Shaping a nanobody against PilT

The target was the twitching motility protein PilT from Bacillota, possibly just one domain of it. Its site combined loops, strands and helices, with acidic groups lying close to aromatic and aliphatic side chains. Every structure and outcome here is a computed prediction, and nothing was measured in an assay.

The target sequence was: MIQYILGAKGAGKTKWLIDHANEDLHGGNGNIAFVEVDDDHIFSLDYNVRLINATEYGLENLDQFYGFLCGMLAMDYDLEKIYVDGIYKVLDLSVEDLETLRERLEALDIENREIYINVDYVESEIPDALKEYAQEVSLEA

The starting binder, a nanobody, was: QVQLQESGGGLVQAGGSLRLSCAVSGILARDYNVYWYRQAPGKQRELVAIIKRNGKLIYADSAKGRFTISRDNTKNTVYLQMDNLKPEDTAVYYCNAGRGLPMYWGQGTQVTVSS

A model of the two together, with the target as the first chain:
Amino acid sequence: MIQYILGAKGAGKTKWLIDHANEDLHGGNGNIAFVEVDDDHIFSLDYNVRLINATEYGLENLDQFYGFLCGMLAMDYDLEKIYVDGIYKVLDLSVEDLETLRERLEALDIENREIYINVDYVESEIPDALKEYAQEVSLEA
Amino acid sequence: QVQLQESGGGLVQAGGSLRLSCAVSGILARDYNVYWYRQAPGKQRELVAIIKRNGKLIYADSAKGRFTISRDNTKNTVYLQMDNLKPEDTAVYYCNAGRGLPMYWGQGTQVTVSS
Repeated sequence: MIQYILGAKGAGKTKWLIDHANEDLHGGNGNIAFVEVDDDHIFSLDYNVRLINATEYGLENLDQFYGFLCGMLAMDYDLEKIYVDGIYKVLDLSVEDLETLRERLEALDIENREIYINVDYVESEIPDALKEYAQEVSLEA
Repeated sequence: QVQLQESGGGLVQAGGSLRLSCAVSGILARDYNVYWYRQAPGKQRELVAIIKRNGKLIYADSAKGRFTISRDNTKNTVYLQMDNLKPEDTAVYYCNAGRGLPMYWGQGTQVTVSS
């Protein structure tokens, strides 16, 4: 299952990912990975969350990012959830790229595995076909 | 058999300095991220500093400007230099080696800072 986490800059996308990763450790099997781009989250995440900085791996495009995710899934069969924070800061992912990525990940038969990726789009900026794979976050007023 | 052995703790007056050592055997410290954590009585264990395998250094806000983490690859040892120590730095200090997750823990060394 893949879900895009939508929202304007500052809407709480990163907080959503951090909170859910930490909650999963308390209620789940504990095989959680968190992908970041800035080394900013080590102090906010439970140390039992596997933390990976994607910028260390030379990702330049969608295909390389897809391969990176496949590599994570292949190397750790027990990995249940992947949270990806900020990949849009280092890759130019168009809406078409998000659709392509979603299609490829759905084809992988990743039973019992969940991938959450925040992106710098709001719901009005994505096509209807992608909305079923997305949820928008906002800070409470 | 992987072992991490902390040393260099002790009693020191506020404003003083200590250098903690984490001697690593069974693995190469340079192939791992090496972390210093501390735990004061009745508090949760907290991260103090990291030296990543790529050499990047990361510090908690409480440690910035006072603590320095370093690695000596010839001795397979990671150090935490702690300067301008305060009573609130009193804790058991633990080193850890991991690759995105904690994998190997040391036994800890006590640091006590008297006012």

Residues are numbered sequentially along each chain, without an antibody numbering scheme. In the starting model, the binder's CDR2 lysines K52 and K56 formed salt bridges with target D39, and K52 also reached target E56. Binder L47, I50, I58 and A60 covered target I42 and F43, binder Y37 and W105 lay against target Y47, and CDR3 ran along target N48 to L51. Each round applied a few swaps to the parent sequence, meaning the best design so far.

Round 1 combined Y35W in CDR1, I58M in CDR2 and G100Y in CDR3. Taken as a whole, this variant was predicted to bind far less tightly than the parent sequence. Binder G100 had made a backbone hydrogen bond with target L51, I58 had rested on target D39 and F43, and Y35 had grazed target I42. The variant found no reliable pose, so the cause stayed unclear.

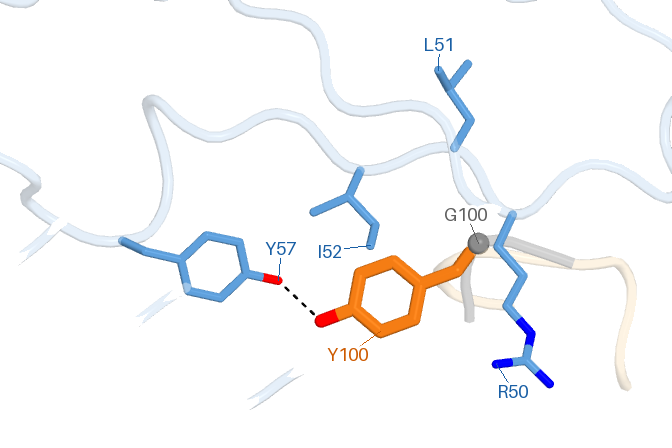
G100Y is shown near target R50, L51, I52 and Y57, with the old side chain gray, the new one orange and target residues blue. Only one of the repeated predictions is pictured each time, with dashes for its possible hydrogen bonds; the text counts only contacts that most of the models share.

Round 2 tried L28S in CDR1, I58M and P102D in CDR3. Following these swaps, the complex showed roughly unchanged predicted binding, and the parent sequence stayed. Position 28 made no lasting contact either way, and methionine kept the isoleucine's contacts. The aspartate gave up the proline's contact with target Y47, but the pose shifted and binder R45 met that ring, perhaps compensating.

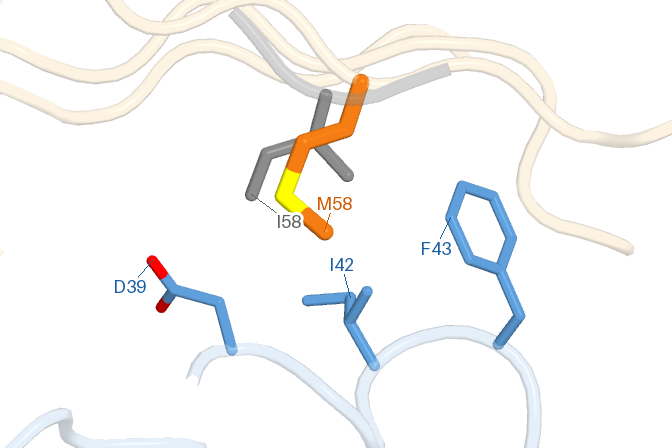
I58M is shown with target D39, I42 and F43.

Round 3 made K52N, K56R and, in CDR3, L101Y. The predicted affinity trailed far behind that of the parent sequence, with no dependable pose. Both lysines had paired with target acids, and the leucine had lain along target N48, V49 and R50. Losing the charge at 52 may have mattered, though it was not tested separately.

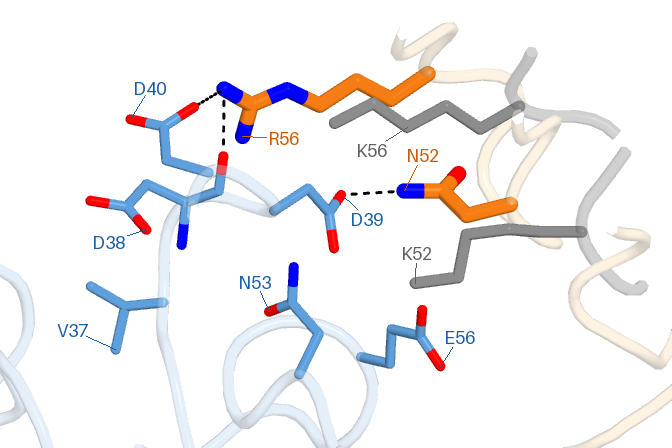
K56R and K52N are shown with target D38, D39, D40 and E56.

Round 4 paired K52Q with G100D. With these, the modelled association seemed to deteriorate sharply, and again no pose was convincing. Glutamine could not replace the lysine's salt bridges, and aspartate put a charge where glycine had bonded to target L51. Either could have been responsible.

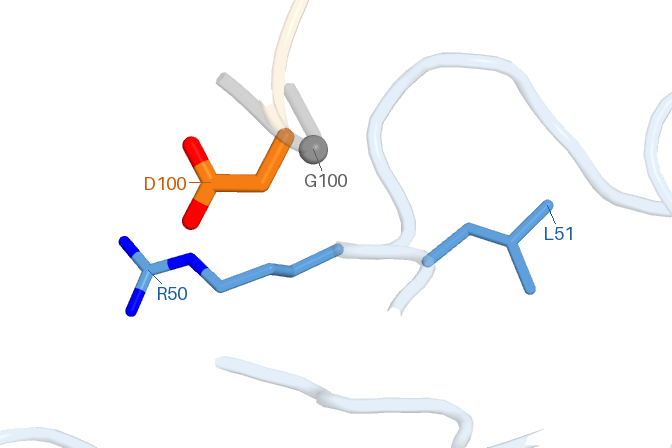
G100D is shown with target R50 and L51.

Round 5 rewrote CDR3 with G100E, L101G and P102Y. In the predictions, this variant bound far less tightly than the parent sequence. The old residues had followed the target from Y47 to L51, and the new ones yielded no trustworthy pose. Exchanging leucine and proline may have cost both packing and loop shape.

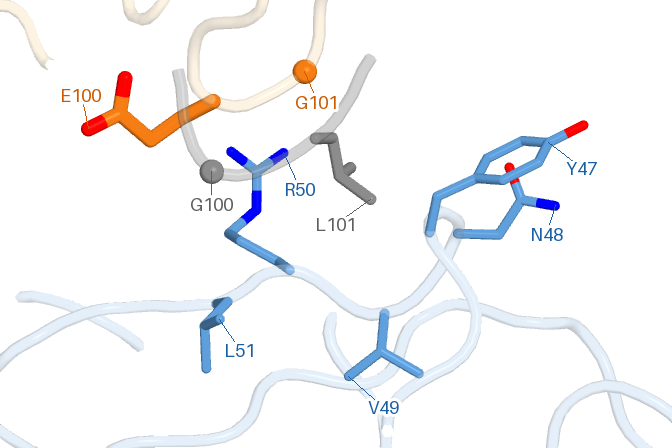
L101G and G100E are shown by target Y47 to L51, with the variant laid onto the earlier pose.

Round 6 introduced G98R and G100Y, both in CDR3. Following these swaps, the complex showed greatly improved predicted binding, and this became the parent sequence. The pose shifted. Where glycine had made no stable contact, R98 hydrogen bonded to the backbone of target Y47 and V49. Binder Y100 traded glycine's bond with target L51 for a pocket lined by target I52, Y57, F68, G71, M72 and M75. It hydrogen bonded to the backbone of F68 and M72, while its own backbone bonded to Y57.

Tyrosine suits such a pocket, offering a ring for the greasy walls and a hydroxyl for the backbone. Yet the same swap had fared badly in round 1, so it apparently depended on its company, perhaps on R98 holding the loop.

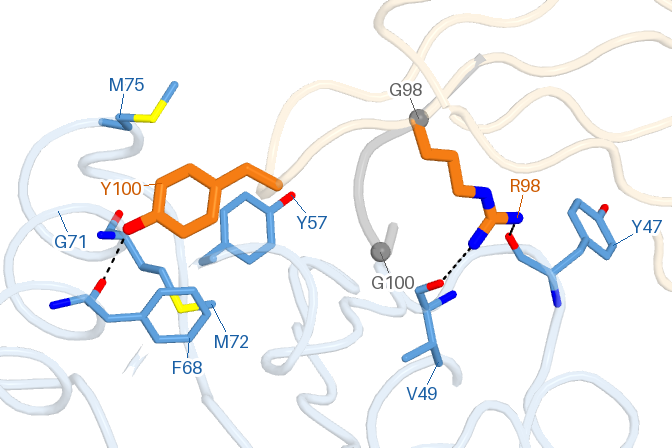
G100Y and G98R are shown with target Y47, V49, Y57, F68, M72 and M75, with the old binder laid onto the new pose.

Round 7 applied I58L and Y100G. The expected affinity fell far below that of the parent sequence, and no reliable pose emerged. Leucine was a modest change beside target D39 and F43, whereas glycine removed the whole pocket-filling ring, making it the likelier cause.

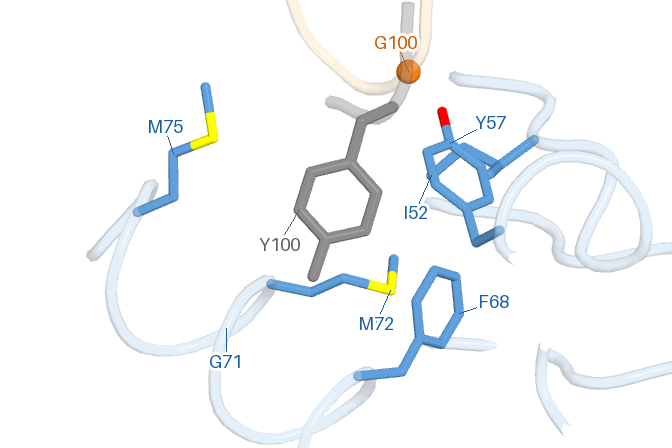
Y100G is shown with target I52, Y57, F68, G71, M72 and M75.

Round 8 combined R98G, Y100G and P102A. With these, the computed association seemed to weaken greatly. Position 98 lost its backbone partners, G100 only brushed target R50, I52 and Y57, and alanine dropped the contact that proline had by then made with target M75.

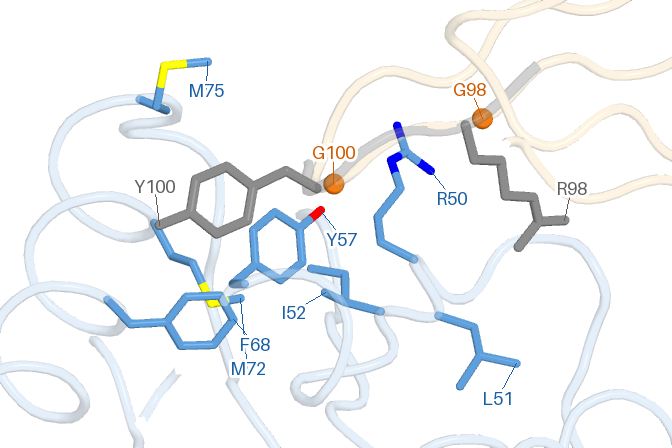
Y100G and R98G are shown with target R50, I52, Y57, F68, M72 and M75.

Round 9 tried I50F in CDR2 with Y100H. This variant was predicted to bind far less tightly than the parent sequence, and it lacked a credible pose. Phenylalanine may have crowded target I42, where isoleucine had sat, or the shorter, more polar histidine may have filled the tyrosine's pocket poorly.

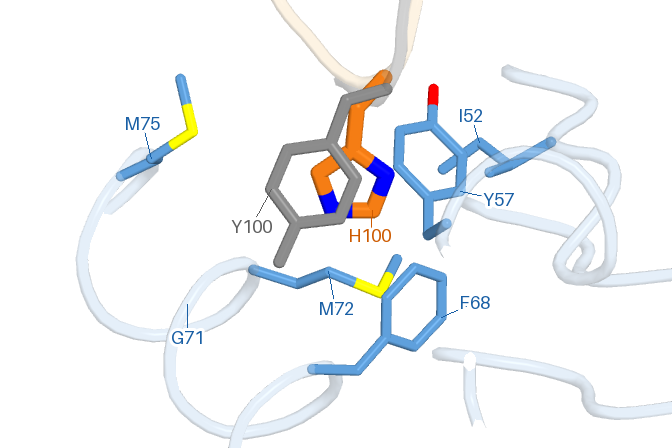
Y100H is shown with target Y57, F68, M72 and M75, with the variant laid onto the earlier pose.

Round 10 made A29F in CDR1, Y35W and P102D. Following these swaps, the complex showed improved predicted binding, and the variant became the parent sequence. The larger W35 reached target I42, which the tyrosine had not steadily touched in this pose. Position 29 stayed off the target, and D102 kept the proline's contact with target M75. Binder I58 and L101 gained contacts with target I42 and M75 respectively, although binder R53 lost a salt bridge to target E56. Fuller hydrophobic packing was a plausible reason, but no single swap could claim the credit.

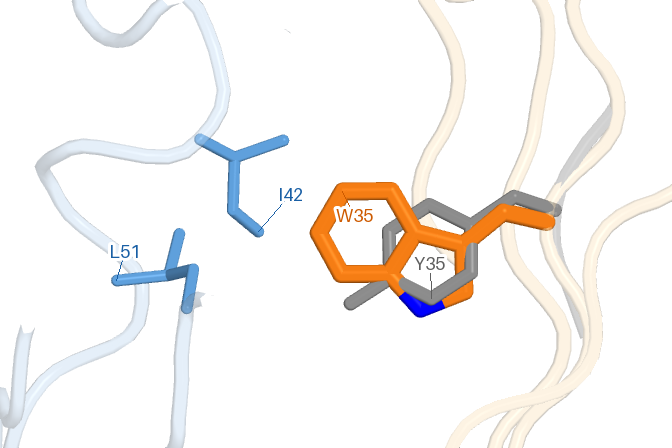
Y35W is shown with target I42 and L51.

Round 11 brought N33D in CDR1, W35Y and Y100G. The modelled affinity lagged far behind that of the parent sequence. Binder N33 had hydrogen bonded to target E56, and aspartate now set like charges together. Y35 still touched target I42, but G100 left the pocket almost empty.

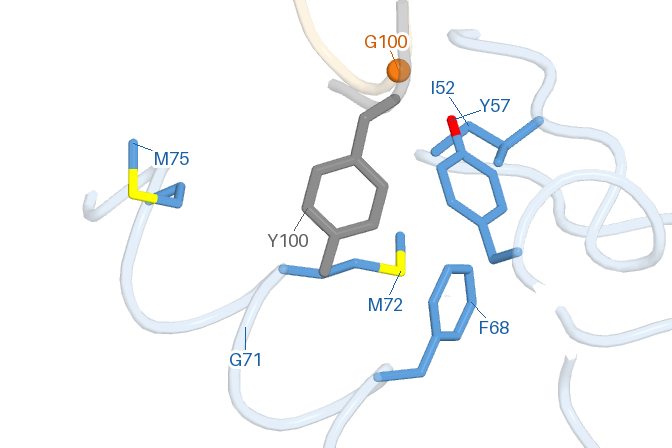
Y100G is shown with target I52, Y57, F68, G71, M72 and M75.

Round 12 paired I58M with Y100G. With these, the predicted association seemed to deteriorate badly. Methionine preserved the contacts with target D39, I42 and F43, which pointed to the missing tyrosine. Glycine merely skimmed target I52 and Y57, and neighboring binder L101 and M103 lost packing too.

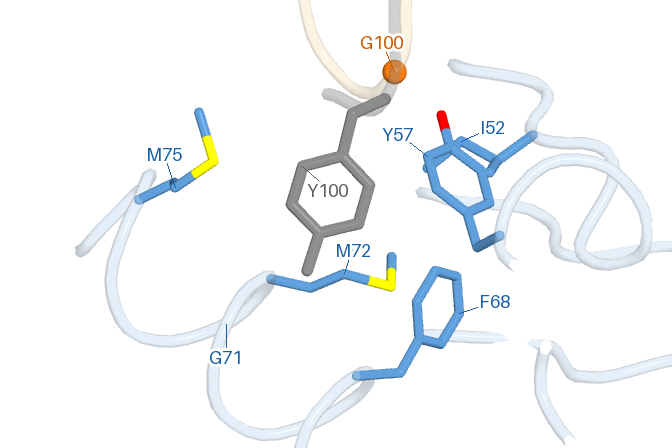
Y100G is shown among target I52, Y57, F68, G71, M72 and M75.

Round 13 altered CDR2 with I50K, K56A and Y59D. This variant was expected to bind far less tightly than the parent sequence. K50 gained a salt bridge to target D39 but gave up packing on target I42, while A56 lost its own bridge to D39 and binder K52 let go of target E56. Position 59 only grazed target F43 either way. The relocated charge apparently could not repay those losses.

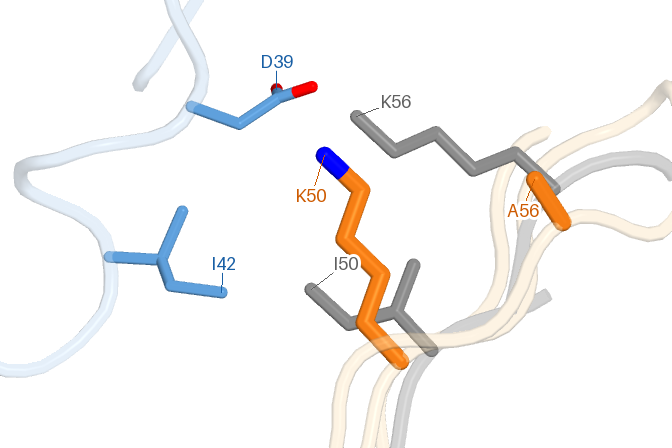
I50K and K56A are shown with target D39 and I42.

Round 14 combined N33S, W35Y and R98W. Following these swaps, the complex showed severely impaired predicted binding. Serine lost the hydrogen bond to target E56, though Y35 still met target I42. W98 rested on target R50 and L51 and bonded to the L51 backbone, replacing arginine's bonds to Y47 and V49. Binder Y100 remained in its pocket, so that evidently was not enough.

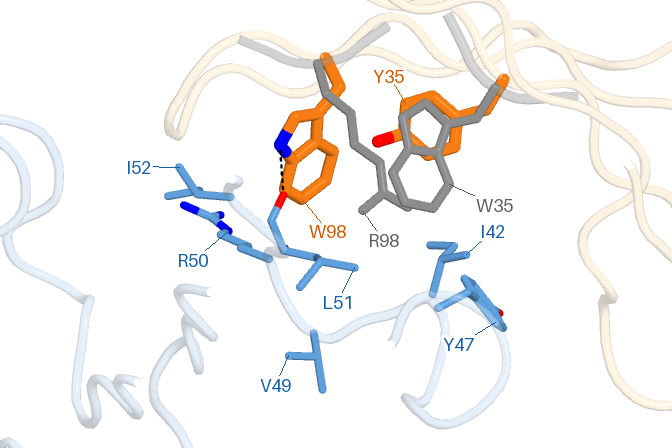
R98W and W35Y are shown with target I42, Y47, V49, R50 and L51.

Round 15 tried Y100A, L101I and D102H. The computed affinity was far short of that of the parent sequence. Alanine kept only the backbone bond to target Y57, suggesting that the ring and hydroxyl were what counted. Isoleucine held target M72 and M75 and touched D76, but lost the leucine's reach to I52 and L79. Histidine left target M75.

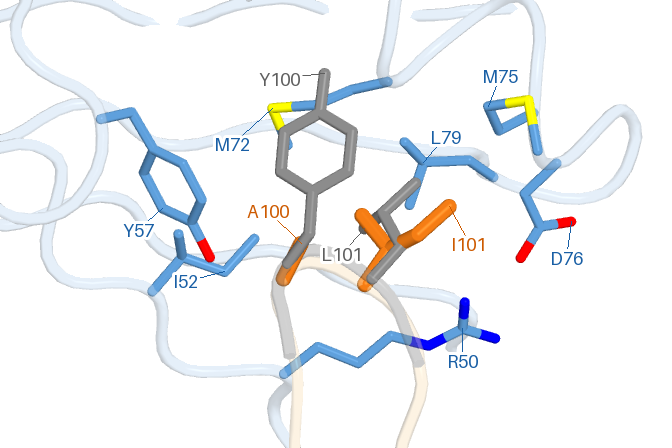
L101I and Y100A are shown with target I52, Y57, M72, M75, D76 and L79.

Round 16 made I58V, R99Y in CDR3 and L101F. With these, the modelled association seemed to deteriorate. Valine no longer reached target D39, while Y99 leaned on target Y57, which arginine had hardly touched. F101 left target I52 but added A33, R50 and D76. The contacts did not clearly explain the decline.

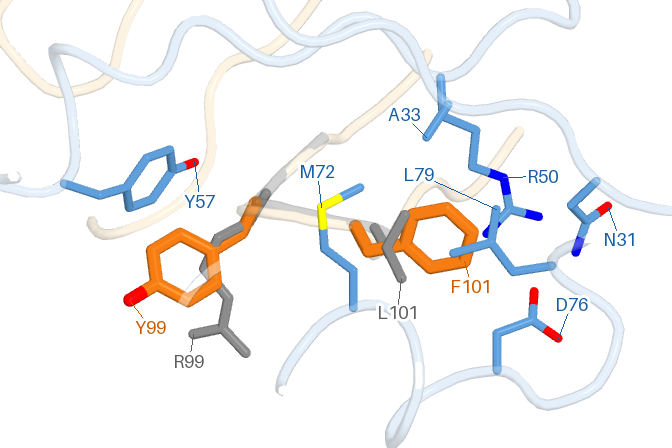
L101F and R99Y are shown with target A33, R50, Y57, M72, D76 and L79.

Round 17 paired K52R with L101N. This variant was predicted to bind far less tightly than the parent sequence. Arginine retained the salt bridges to target D39 and E56. Asparagine kept only target M75 of the leucine's partners, and binder Y100 lost its bonds to target F68 and M72. A polar group on this greasy patch was the more probable cause.

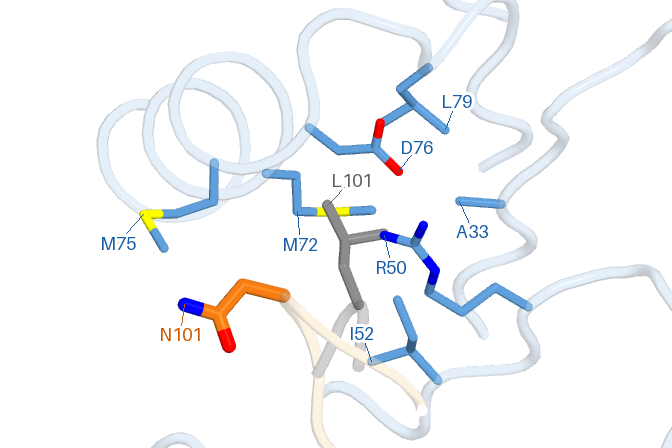
L101N is shown with target R50, I52, M72, M75 and L79.

Round 18 applied R98A and Y100G. Following these swaps, the complex showed heavily impaired predicted binding. Alanine could not reach the backbone of target Y47 and V49, glycine vacated the pocket, and contacts made by binder N33, I58 and L101 fell away as well.

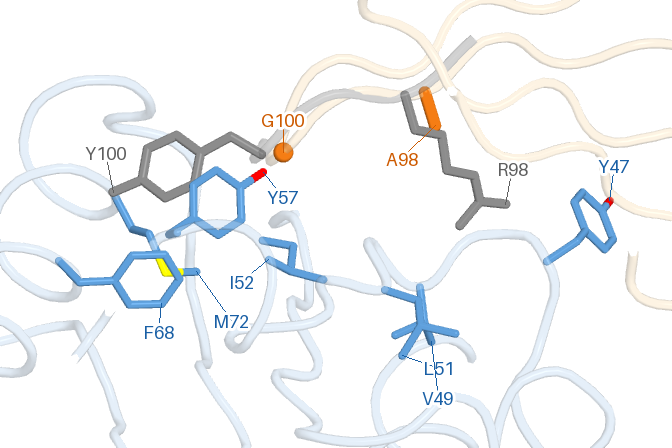
Y100G and R98A are shown with target Y47, V49, I52, Y57, F68 and M72.

The best design overall came from round 10 and carried A29F, Y35W, G98R, G100Y and P102D. It had a confidently modelled interface and was predicted to bind far better than the start.

Its sequence was: QVQLQESGGGLVQAGGSLRLSCAVSGILFRDYNVWWYRQAPGKQRELVAIIKRNGKLIYADSAKGRFTISRDNTKNTVYLQMDNLKPEDTAVYYCNARRYLDMYWGQGTQVTVSS

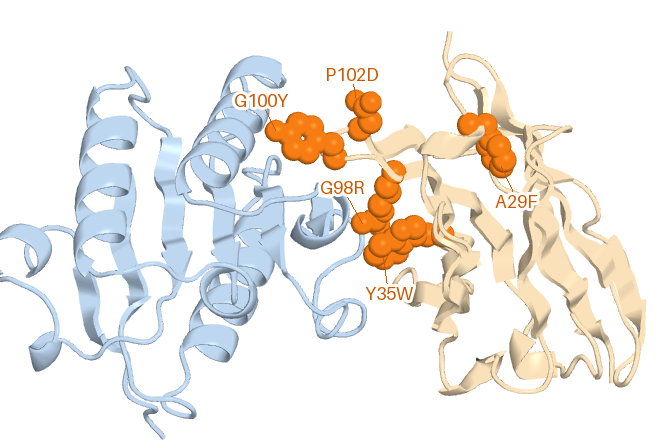
The whole final complex is shown with the target pale blue, the binder pale orange and side chains that differ from the start as orange spheres.

The predictions favored a tyrosine at binder position 100, filling the pocket of target Y57, F68, G71, M72 and M75, together with an arginine at 98 bonding to the backbone of target Y47 and V49. They favored leucine at 101 on the adjoining hydrophobic patch, and nonpolar cover for target I42 and F43 from binder W35, L47, I50 and I58, with framework residues against target Y47. Target D39 and E56 were best met by positive charges at binder 52 and 56 and a neutral hydrogen-bonding asparagine at 33. Although these preferences were inferred from combined swaps, the predictions argued against shrinking Y100, placing polar groups at 50 or 101, removing the CDR2 positive charges, or setting an acid beside target E56.